How can a binder grip a surface where oily and polar groups sit side by side? This site, on a stress-response A/B barrel domain-containing protein from a flowering plant, mixes hydrophobic side chains with hydroxyls and acids on its helices, next to a strand that offers backbone hydrogen bonds. The binder is a nanobody. All structures and binding changes described here come from computation, and only experiments could confirm them.

The target sequence is: MEEGEVKHIVLAKFKESVSEEEIQESIKQYANLVNLVPSMKAFSWGKDLSKENMQQGFTHVFESTFESTQGVAEYVSHPSHVEYATLLLSQLDNVIVVDYKPTPVRL

The starting nanobody is: QVQLVESGGGLVQPGGSLRLSCVASGFTSSSDYIALMGWFRQAPGKEREGLSLIVVATGTTTSYSDSVKGRFTISRDNAKNTVYLQMNSLKPEDTAVYYCVAIIRINRVDYLYWGQGTQVTVSS

Predicted structure:
């Protein structure tokens, strides 16, 4: 049985014209997808804290958790996600999305 | 190498119609694909406004922007990696540069791409 959660990672660079208040409202709408999209199990976010100047302008990291790659596919096509994506894309200069399954490391 | 190219813009009288096309090209691997495509516009002195997006796999669309709802229709031709915007009942306030946008998966990473834009001018 191939069981394993999938992490959906979004790196975002918000336009300078988007205020901090607008960003926080957008994040609330993003987080609310957990309530609207059955396959989305968890959400968290943070601002970049790195000091190595390798973030390439990305300022925010969003993490969502799904139980499977099927769950991610259902999320991507879900009407609530598609509506939110229109808002988010209008606020961004750039975005990168990565999906991965955490691999346990034996020590 | 991946790019989006818009076409179909131009000058049209109020009440007229235009059909915009956007072709995605430059894929080098059969595993690369377009996840989302759609249209934004930017009128002089304004921020870019999202019009509608379409999920390529399912054909699911967002709601249209209120300013264009009922007048504009997004559609796609997957065989040609092409999205269209049918614009009917055009008004002077529809004057803008229209941009194609896409989320494209390249080597298992999704990237945002914008086209160069095509000018639409609605004037009598």
């Amino acid at each position: 049985m191939e069981e394993g959660e999938v992490k959906h990672i979004v790196l975002a660079k918000f336009k300078e014209s988007v205020s901090e208040e607008e960003i926080q409202e957008s994040i609330k709408q993003y987080a609310n997808l957990v309530n609207l999209v059955p396959s989305m199990k968890a959400f968290s976010w943070g601002k970049d804290l790195s000091k190595e100047n390798m973030q390439q302008g990305f300022t925010h990291v969003f993490e969502s958790t799904f139980e499977s790659t099927q769950g991610v596919a259902e999320y991507v096509s879900h009407p609530s996600h598609v509506e939110y994506a229109t808002l988010l894309l209008s606020q961004l200069d750039n975005v990168i999305v990565v999906d991965y399954k955490p691999t346990p490391v034996r020590l | 190498q991946v790019q989006l190219v818009e076409s179909g813009g131009g000058l049209v009288q109020p009440g007229g119609s235009l059909r915009l096309s956007c072709v995605a090209s430059g894929f080098t691997s059969s595993s690369d694909y377009i996840a989302l495509m759609g249209w934004f516009r930017q009128a002089p002195g304004k921020e870019r406004e999202g019009l509608s997006l379409i999920v390529v796999a399912t054909g699911t669309t967002t709601s249209y922007s209120d300013s264009v709802k009922g007048r504009f229709t997004i559609s796609r031709d997957n065989a040609k990696n092409t999205v269209y915007l049918q614009m009917n009942s055009l008004k002077p306030e529809d004057t803008a540069v229209y941009y194609c946008v896409a989320i494209i998966r390249i080597n298992r990473v999704d990237y945002l791409y914008w086209g160069q834009g095509t000018q639409v001018t609605v004037s009598s």

Numbering runs sequentially along each chain, without an antibody scheme. At the outset, the binder's CDR2 loop and nearby framework lie against the helical surface, while CDR3 follows the target strand from Val95 to Asp99. Each round makes a mutation in the current lead, the best nanobody so far.

What happens when Thr61 in CDR2 changes to Ala? Computed binding holds about level, and the starting design stays. The threonine only grazes target Val82, and alanine has no lasting contact, so there seems to be little to lose in this arrangement.

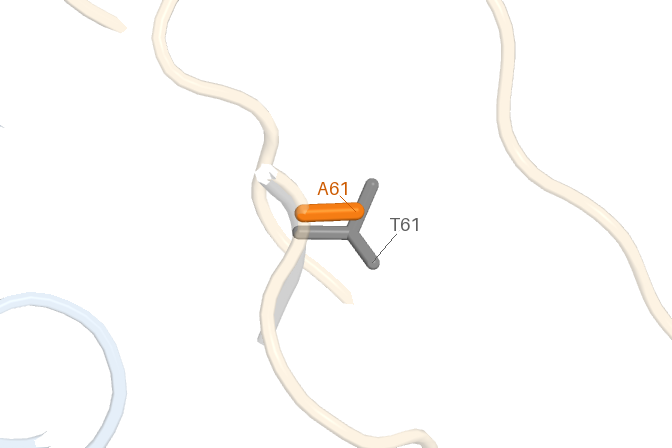
Thr61 to Ala, with the old side chain gray and the new one orange; target residues, blue in close-ups, are too distant to appear here. Here and below, any dashes link polar atoms that lie close in one sampled model; the text goes by what most predictions agree on, which may be fewer bonds.

How does Val56 to Thr, also in CDR2, fare? Computed binding goes up sharply, and this becomes the current lead. Neither side chain steadily touches the target, but the neighbors change partners. Binder Thr58 and Thr61 gain hydrogen bonds to target Ser77, while binder Thr62 leaves target Val82 and Glu83, and binder Ser63 loses its backbone hydrogen bond to that glutamate. Exchanging a methyl for a hydroxyl probably acts indirectly, by resettling the loop.

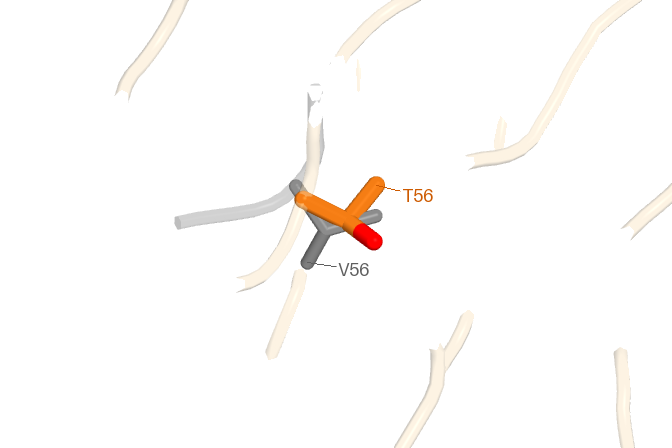
Val56 to Thr, with no target residue near enough to draw.

What does Thr61 to Ala do in this new setting? Computed binding goes down. Thr61 now hydrogen-bonds to the backbone of target Ser77 and rests against Pro79 and Val82. Alanine merely touches Ser77, and binder Thr58 loses its bonds to that serine too. A previously harmless mutation apparently becomes costly once the threonine has a job.

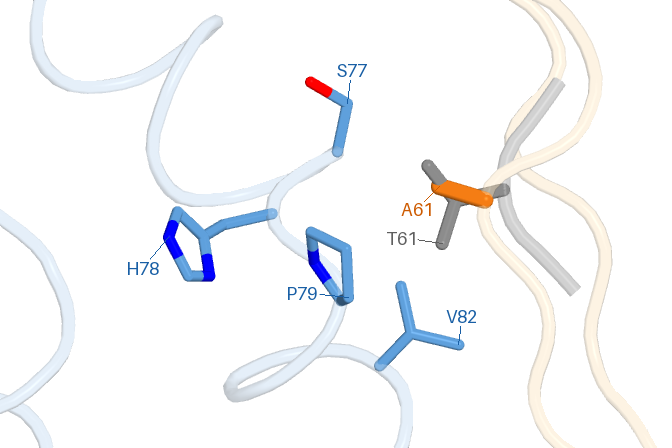
Thr61 to Ala beside target Ser77, His78, Pro79 and Val82.

And Val55 to Ala in CDR2? This lowers computed binding. Valine lightly brushes target Val76, Ser77 and Val82, whereas alanine settles against Ser77 alone. The larger hydrophobic side chain may usefully fill the space near those target valines.

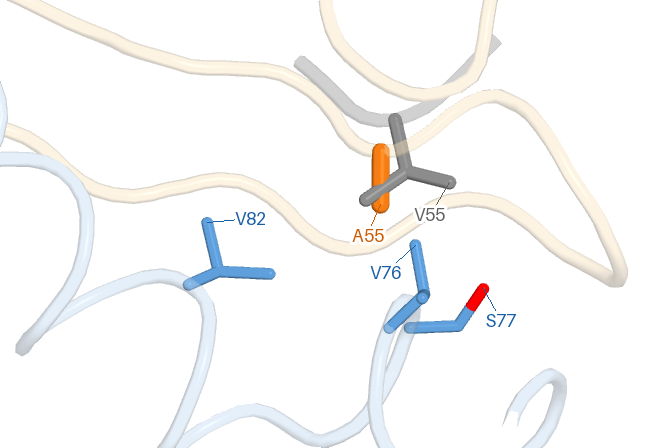
Val55 to Ala with target Val76, Ser77 and Val82.

What comes of Asp110 to Leu in CDR3? Computed binding falls steeply. Both residues lie against target Val97 and share a backbone hydrogen bond with it. Elsewhere, binder Arg105 loses its salt bridge to target Asp99, and binder Arg48 comes near the likewise positive target Lys15. Removing a negative charge may upset the wider electrostatic balance.

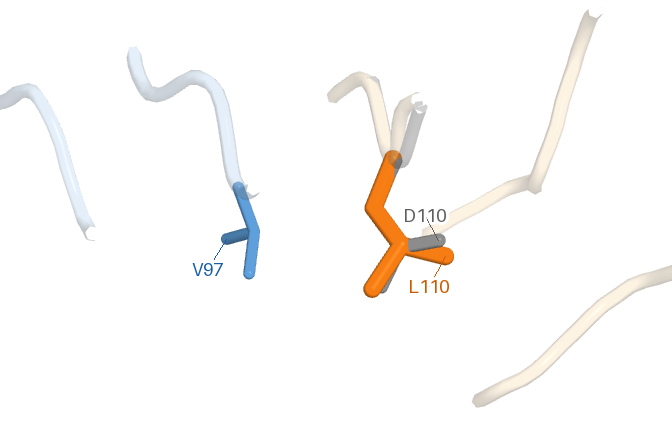
Asp110 to Leu next to target Val97.

How about Leu53 to Gln in CDR2? Computed binding goes far down. Leucine sits against Ala85, Thr86 and Leu89 on the target helix. The glutamine variant cannot be placed reliably, so its contacts are unknown, but a polar amide is plausibly a poor match for this largely nonpolar patch.

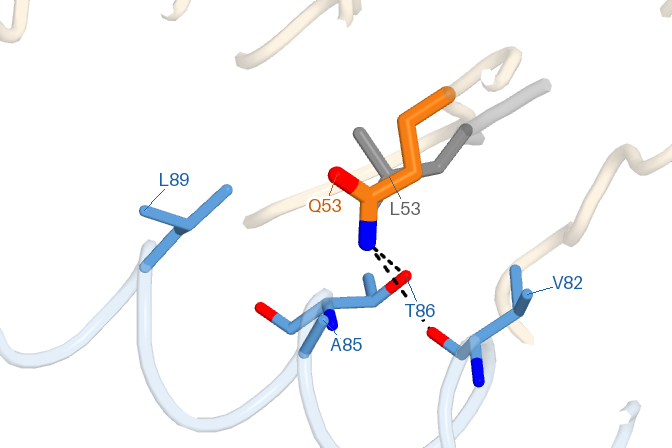
Leu53 to Gln with target Val82, Ala85, Thr86 and Leu89.

What follows from Ile34 to Pro in CDR1? Computed binding goes up, and Pro34 joins Thr56 in the current lead. Neither isoleucine nor proline makes a persistent target contact. Binder Thr61 gains packing against target Ser77, while binder Thr58 gives up a hydrogen bond to it. Proline restricts the backbone and might steady the loop, though the contacts alone do not explain the gain.

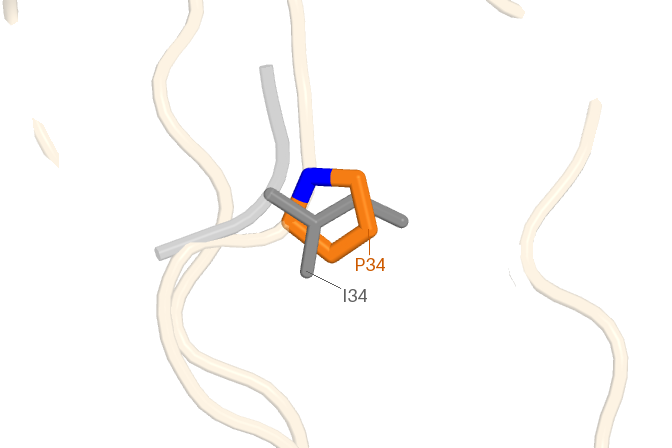
Ile34 to Pro, with no target residue within drawing range.

What is the effect of Thr61 to Tyr? It brings computed binding down. Threonine's hydrogen bond to the target Ser77 backbone and its fit against Ser77, Pro79 and Val82 give way to a glancing touch on Val82. The aromatic ring probably cannot put its hydroxyl where threonine's sits.

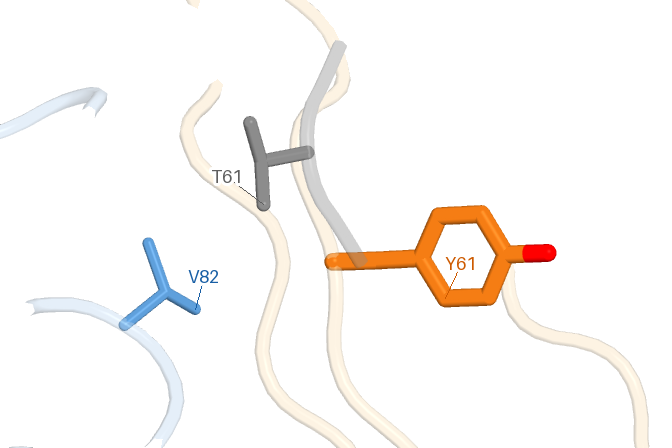
Thr61 to Tyr near target Val82, with the old binder overlaid on the new pose.

Where does Val55 to Leu take the design? Computed binding drops a long way. Leucine presses more firmly on target Val76 and Ser77, but binder Thr61 loses its hold on Ser77 and Pro79. Binder Thr62 and Ser63 return to target Val82 and Glu83, much as in the starting design. The extra length seems to push the loop out of its better arrangement.

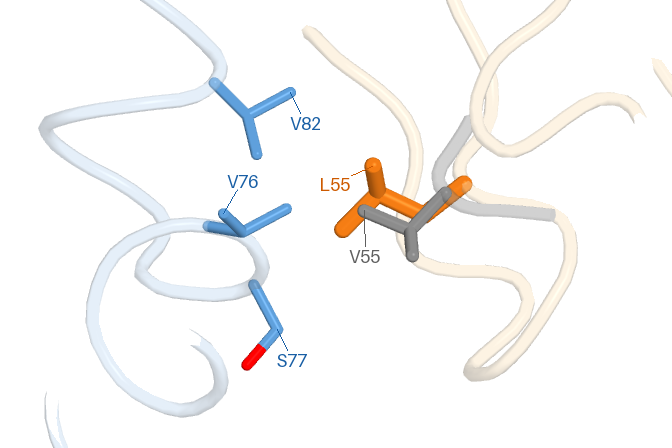
Val55 to Leu alongside target Val76, Ser77 and Val82.

What about Val55 to Ser? The result is a large fall in computed binding. Serine touches target Ser77 and nearby binder threonines pick up contacts, yet binder Thr61 again lets go of target Ser77 and Pro79. Taken with alanine and leucine, this suggests that valine's size and branched shape help position the loop.

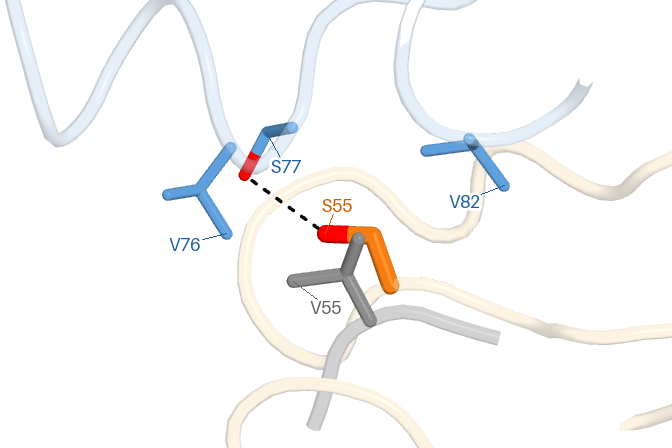
Val55 to Ser with target Val76, Ser77 and Val82.

How does the design respond to Thr61 to Arg? Computed binding goes down heavily. Arginine keeps the hydrogen bond to the target Ser77 backbone and still meets Pro79, but loses Val82. A new hydrogen bond from binder Glu47 to target Ser17 does not make up the difference. Threonine's compact, uncharged shape appears to matter along with its bonding.

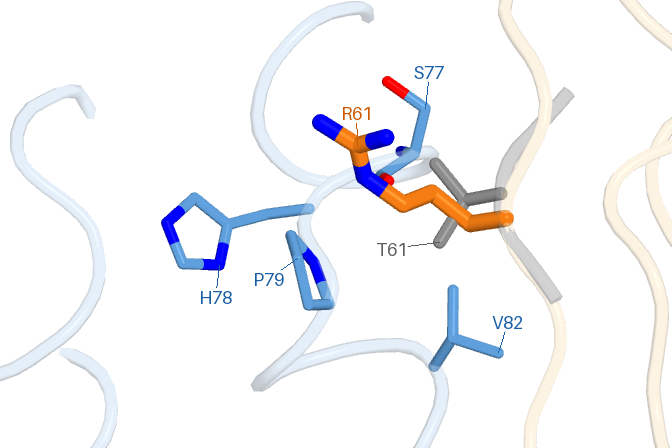
Thr61 to Arg beside target Ser77, His78, Pro79 and Val82.

What does Val101 to Phe in CDR3 bring? A steep decline in computed binding. Valine scarcely reaches target Leu89, while phenylalanine leans on it, as does binder Ile103 in this variant. Meanwhile, binder Thr61 loses target Pro79. The ring may shift how the binder sits, although these contacts leave the size of the loss unexplained.

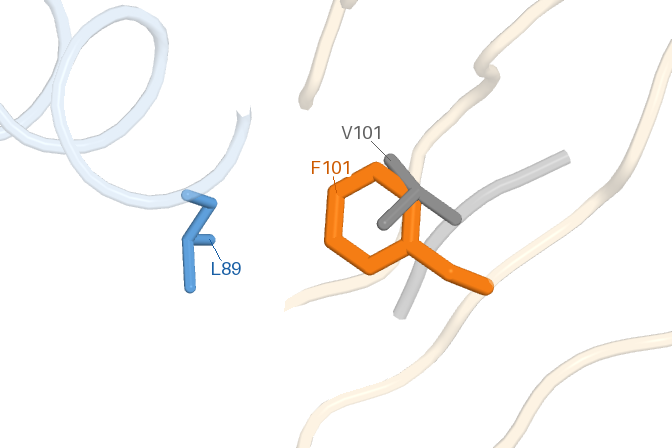
Val101 to Phe next to target Leu89.

And Val109 to Trp, further along CDR3? Computed binding goes down. Tryptophan keeps valine's contact with target Val98 and adds Ile96. No lost contact accounts for the result; a bulky ring may simply be harder to accommodate along this strand.

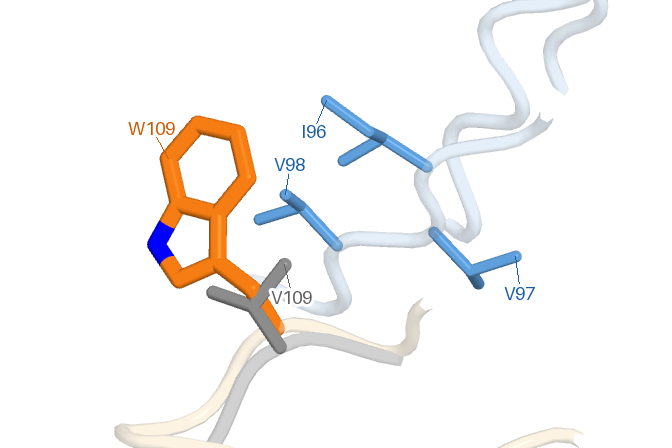
Val109 to Trp with target Ile96, Val97 and Val98.

What happens with Leu112 to Pro in CDR3? Computed binding plunges. Leucine lies against target Asn94 and Val95, and the variant yields no trustworthy model of the complex. Proline has less hydrophobic reach and constrains the backbone, either of which could disturb the fit beside the strand.

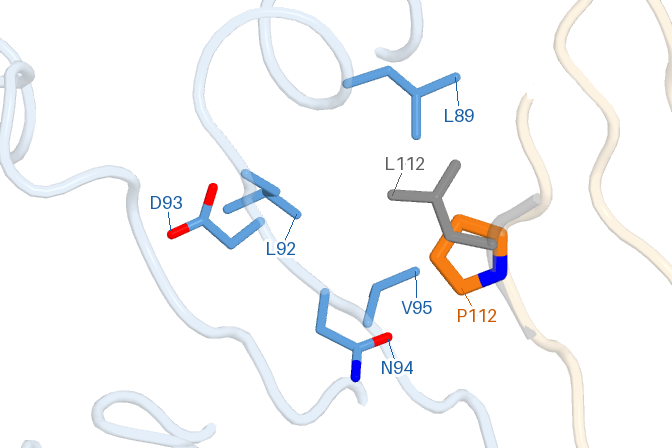
Leu112 to Pro, overlaid on the earlier design's pose, with target Leu89 and Leu92 through Val95.

Back in CDR2, what does Thr61 to Val do? Computed binding goes down by a wide margin. Valine has nearly threonine's shape, with a methyl in place of the hydroxyl, yet it keeps neither the hydrogen bond to target Ser77 nor any lasting target contact. Binder Thr62 moves back onto target Val82 and Glu83. The hydroxyl probably anchors this part of the loop, and shape alone seems unable to hold it there.

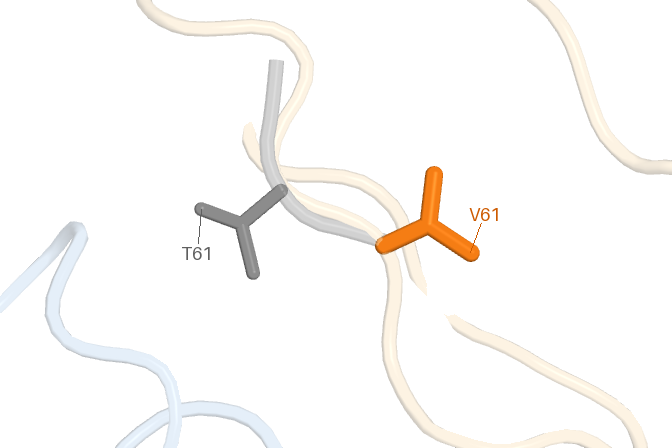
Thr61 to Val, with the old binder overlaid on the new pose and no target residue close enough to show.

How does Leu53 to Arg turn out? It sends computed binding far down. In the current lead, leucine covers target Val82, Ala85 and Thr86; with arginine, the binder's placement is uncertain. As with glutamine, the likely cost is putting a water-loving group on a patch suited to hydrocarbon.

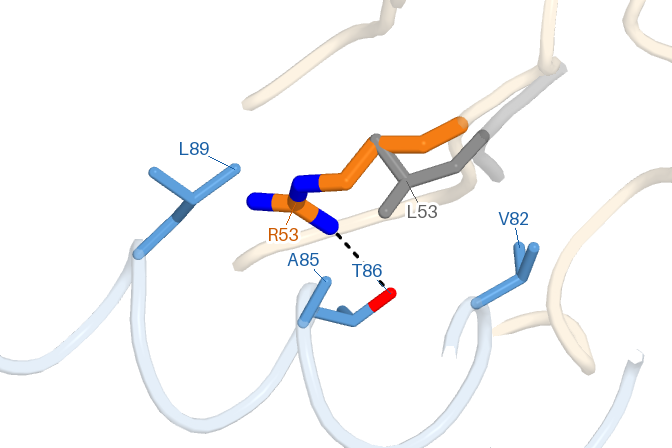
Leu53 to Arg with target Val82, Ala85, Thr86 and Leu89.

What is the result of Leu112 to Tyr? Computed binding sinks a long way. Leucine rests on target Asn94 and Val95, whereas the tyrosine variant has no dependable position from which to read contacts. Since both the short proline and the large aromatic ring fare poorly, this spot appears to suit a flexible, medium-sized hydrophobic side chain.

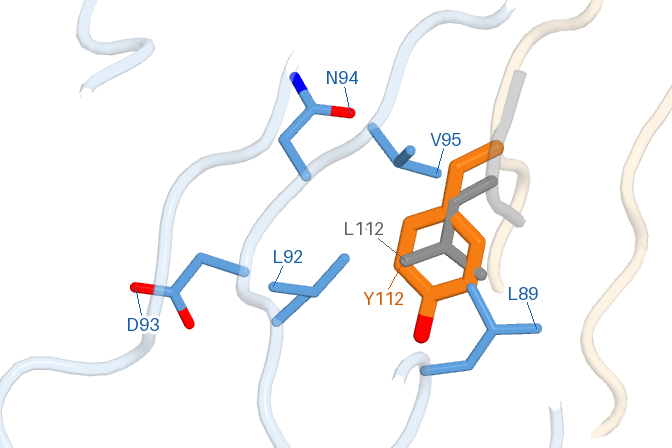
Leu112 to Tyr beside target Leu89 and Leu92 through Val95.

How does Ala35 to Val in CDR1 fare? Computed binding goes up, and Val35 is carried into the current lead. Alanine has no steady contact with the target, while valine just reaches target Val76. The gain comes even though binder Arg105 loses its salt bridge to target Asp99. The added hydrocarbon may fill a little space or support the loop, but so light a touch is at most a partial explanation.

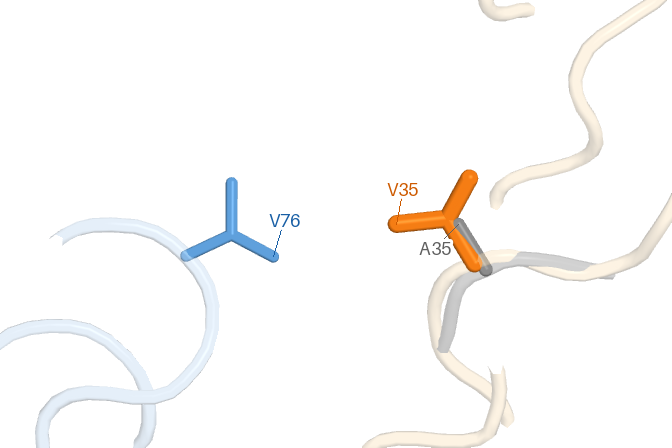
Ala35 to Val near target Val76.

And what of Val109 to Leu? Computed binding goes down. Leucine lies against target Val98 just as valine does, so the contacts do not reveal the cause. Together with tryptophan, it suggests a preference for valine's smaller side chain, whose branching close to the backbone generally suits an extended chain.

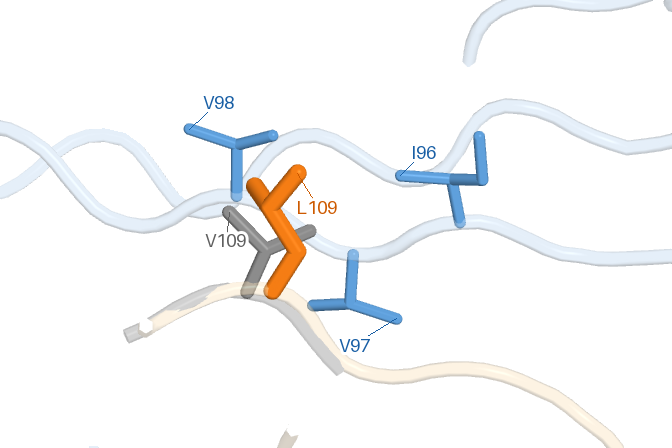
Val109 to Leu with target Ile96, Val97 and Val98.

Which design comes out best overall? It carries Ile34 to Pro, Ala35 to Val and Val56 to Thr. Its computed binding is far above that of the starting nanobody, and its interface is predicted with confidence. None of the three new side chains makes a firm target contact, so they probably help mainly by positioning the residues that do.

Its sequence is: QVQLVESGGGLVQPGGSLRLSCVASGFTSSSDYPVLMGWFRQAPGKEREGLSLIVTATGTTTSYSDSVKGRFTISRDNAKNTVYLQMNSLKPEDTAVYYCVAIIRINRVDYLYWGQGTQVTVSS

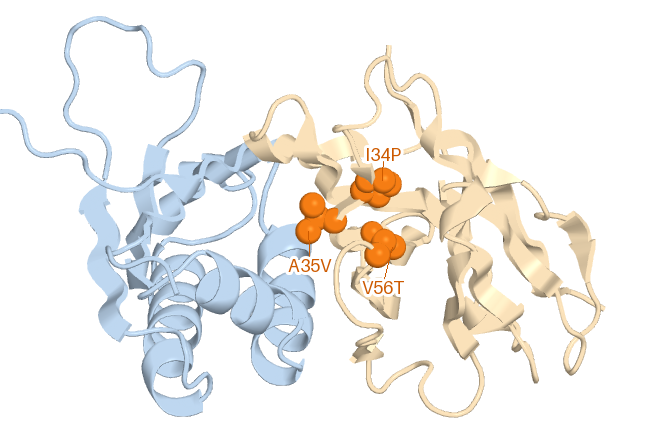
The whole final complex, with the target pale blue, the binder pale orange and the side chains that differ from the start as orange spheres.

So what does this target want from a binder? On the helical surface, the predictions favor a hydrophobic leucine at binder position 53, covering target Val82, Ala85 and Thr86, and a valine at position 55 beside target Ser77. At position 61 they favor a compact, hydroxyl-bearing threonine that bonds to the target Ser77 backbone and fits against Pro79 and Val82, an arrangement that appears once binder Thr56 is in place. Binder Pro34 and Val35 add further computed gains from outside the main contacts.

Along the strand, the predictions favor a small branched valine at binder position 109 against target Val98, aspartate over leucine at 110, where the backbone pairs with target Val97, and leucine at 112 against target Asn94 and Val95. Binder Phe40 on target Leu89 and Ser90, and binder Tyr111 on target Ile96, complete the modelled interface, though neither is varied here.

The predictions argue against polar or charged groups at binder position 53, smaller or longer side chains at 55, removing the hydroxyl or adding bulk at 61, larger residues at 101 and 109, and proline or tyrosine at 112. Extra contact alone does not reliably raise computed binding, especially when it comes at the expense of binder Thr61's hold on the target.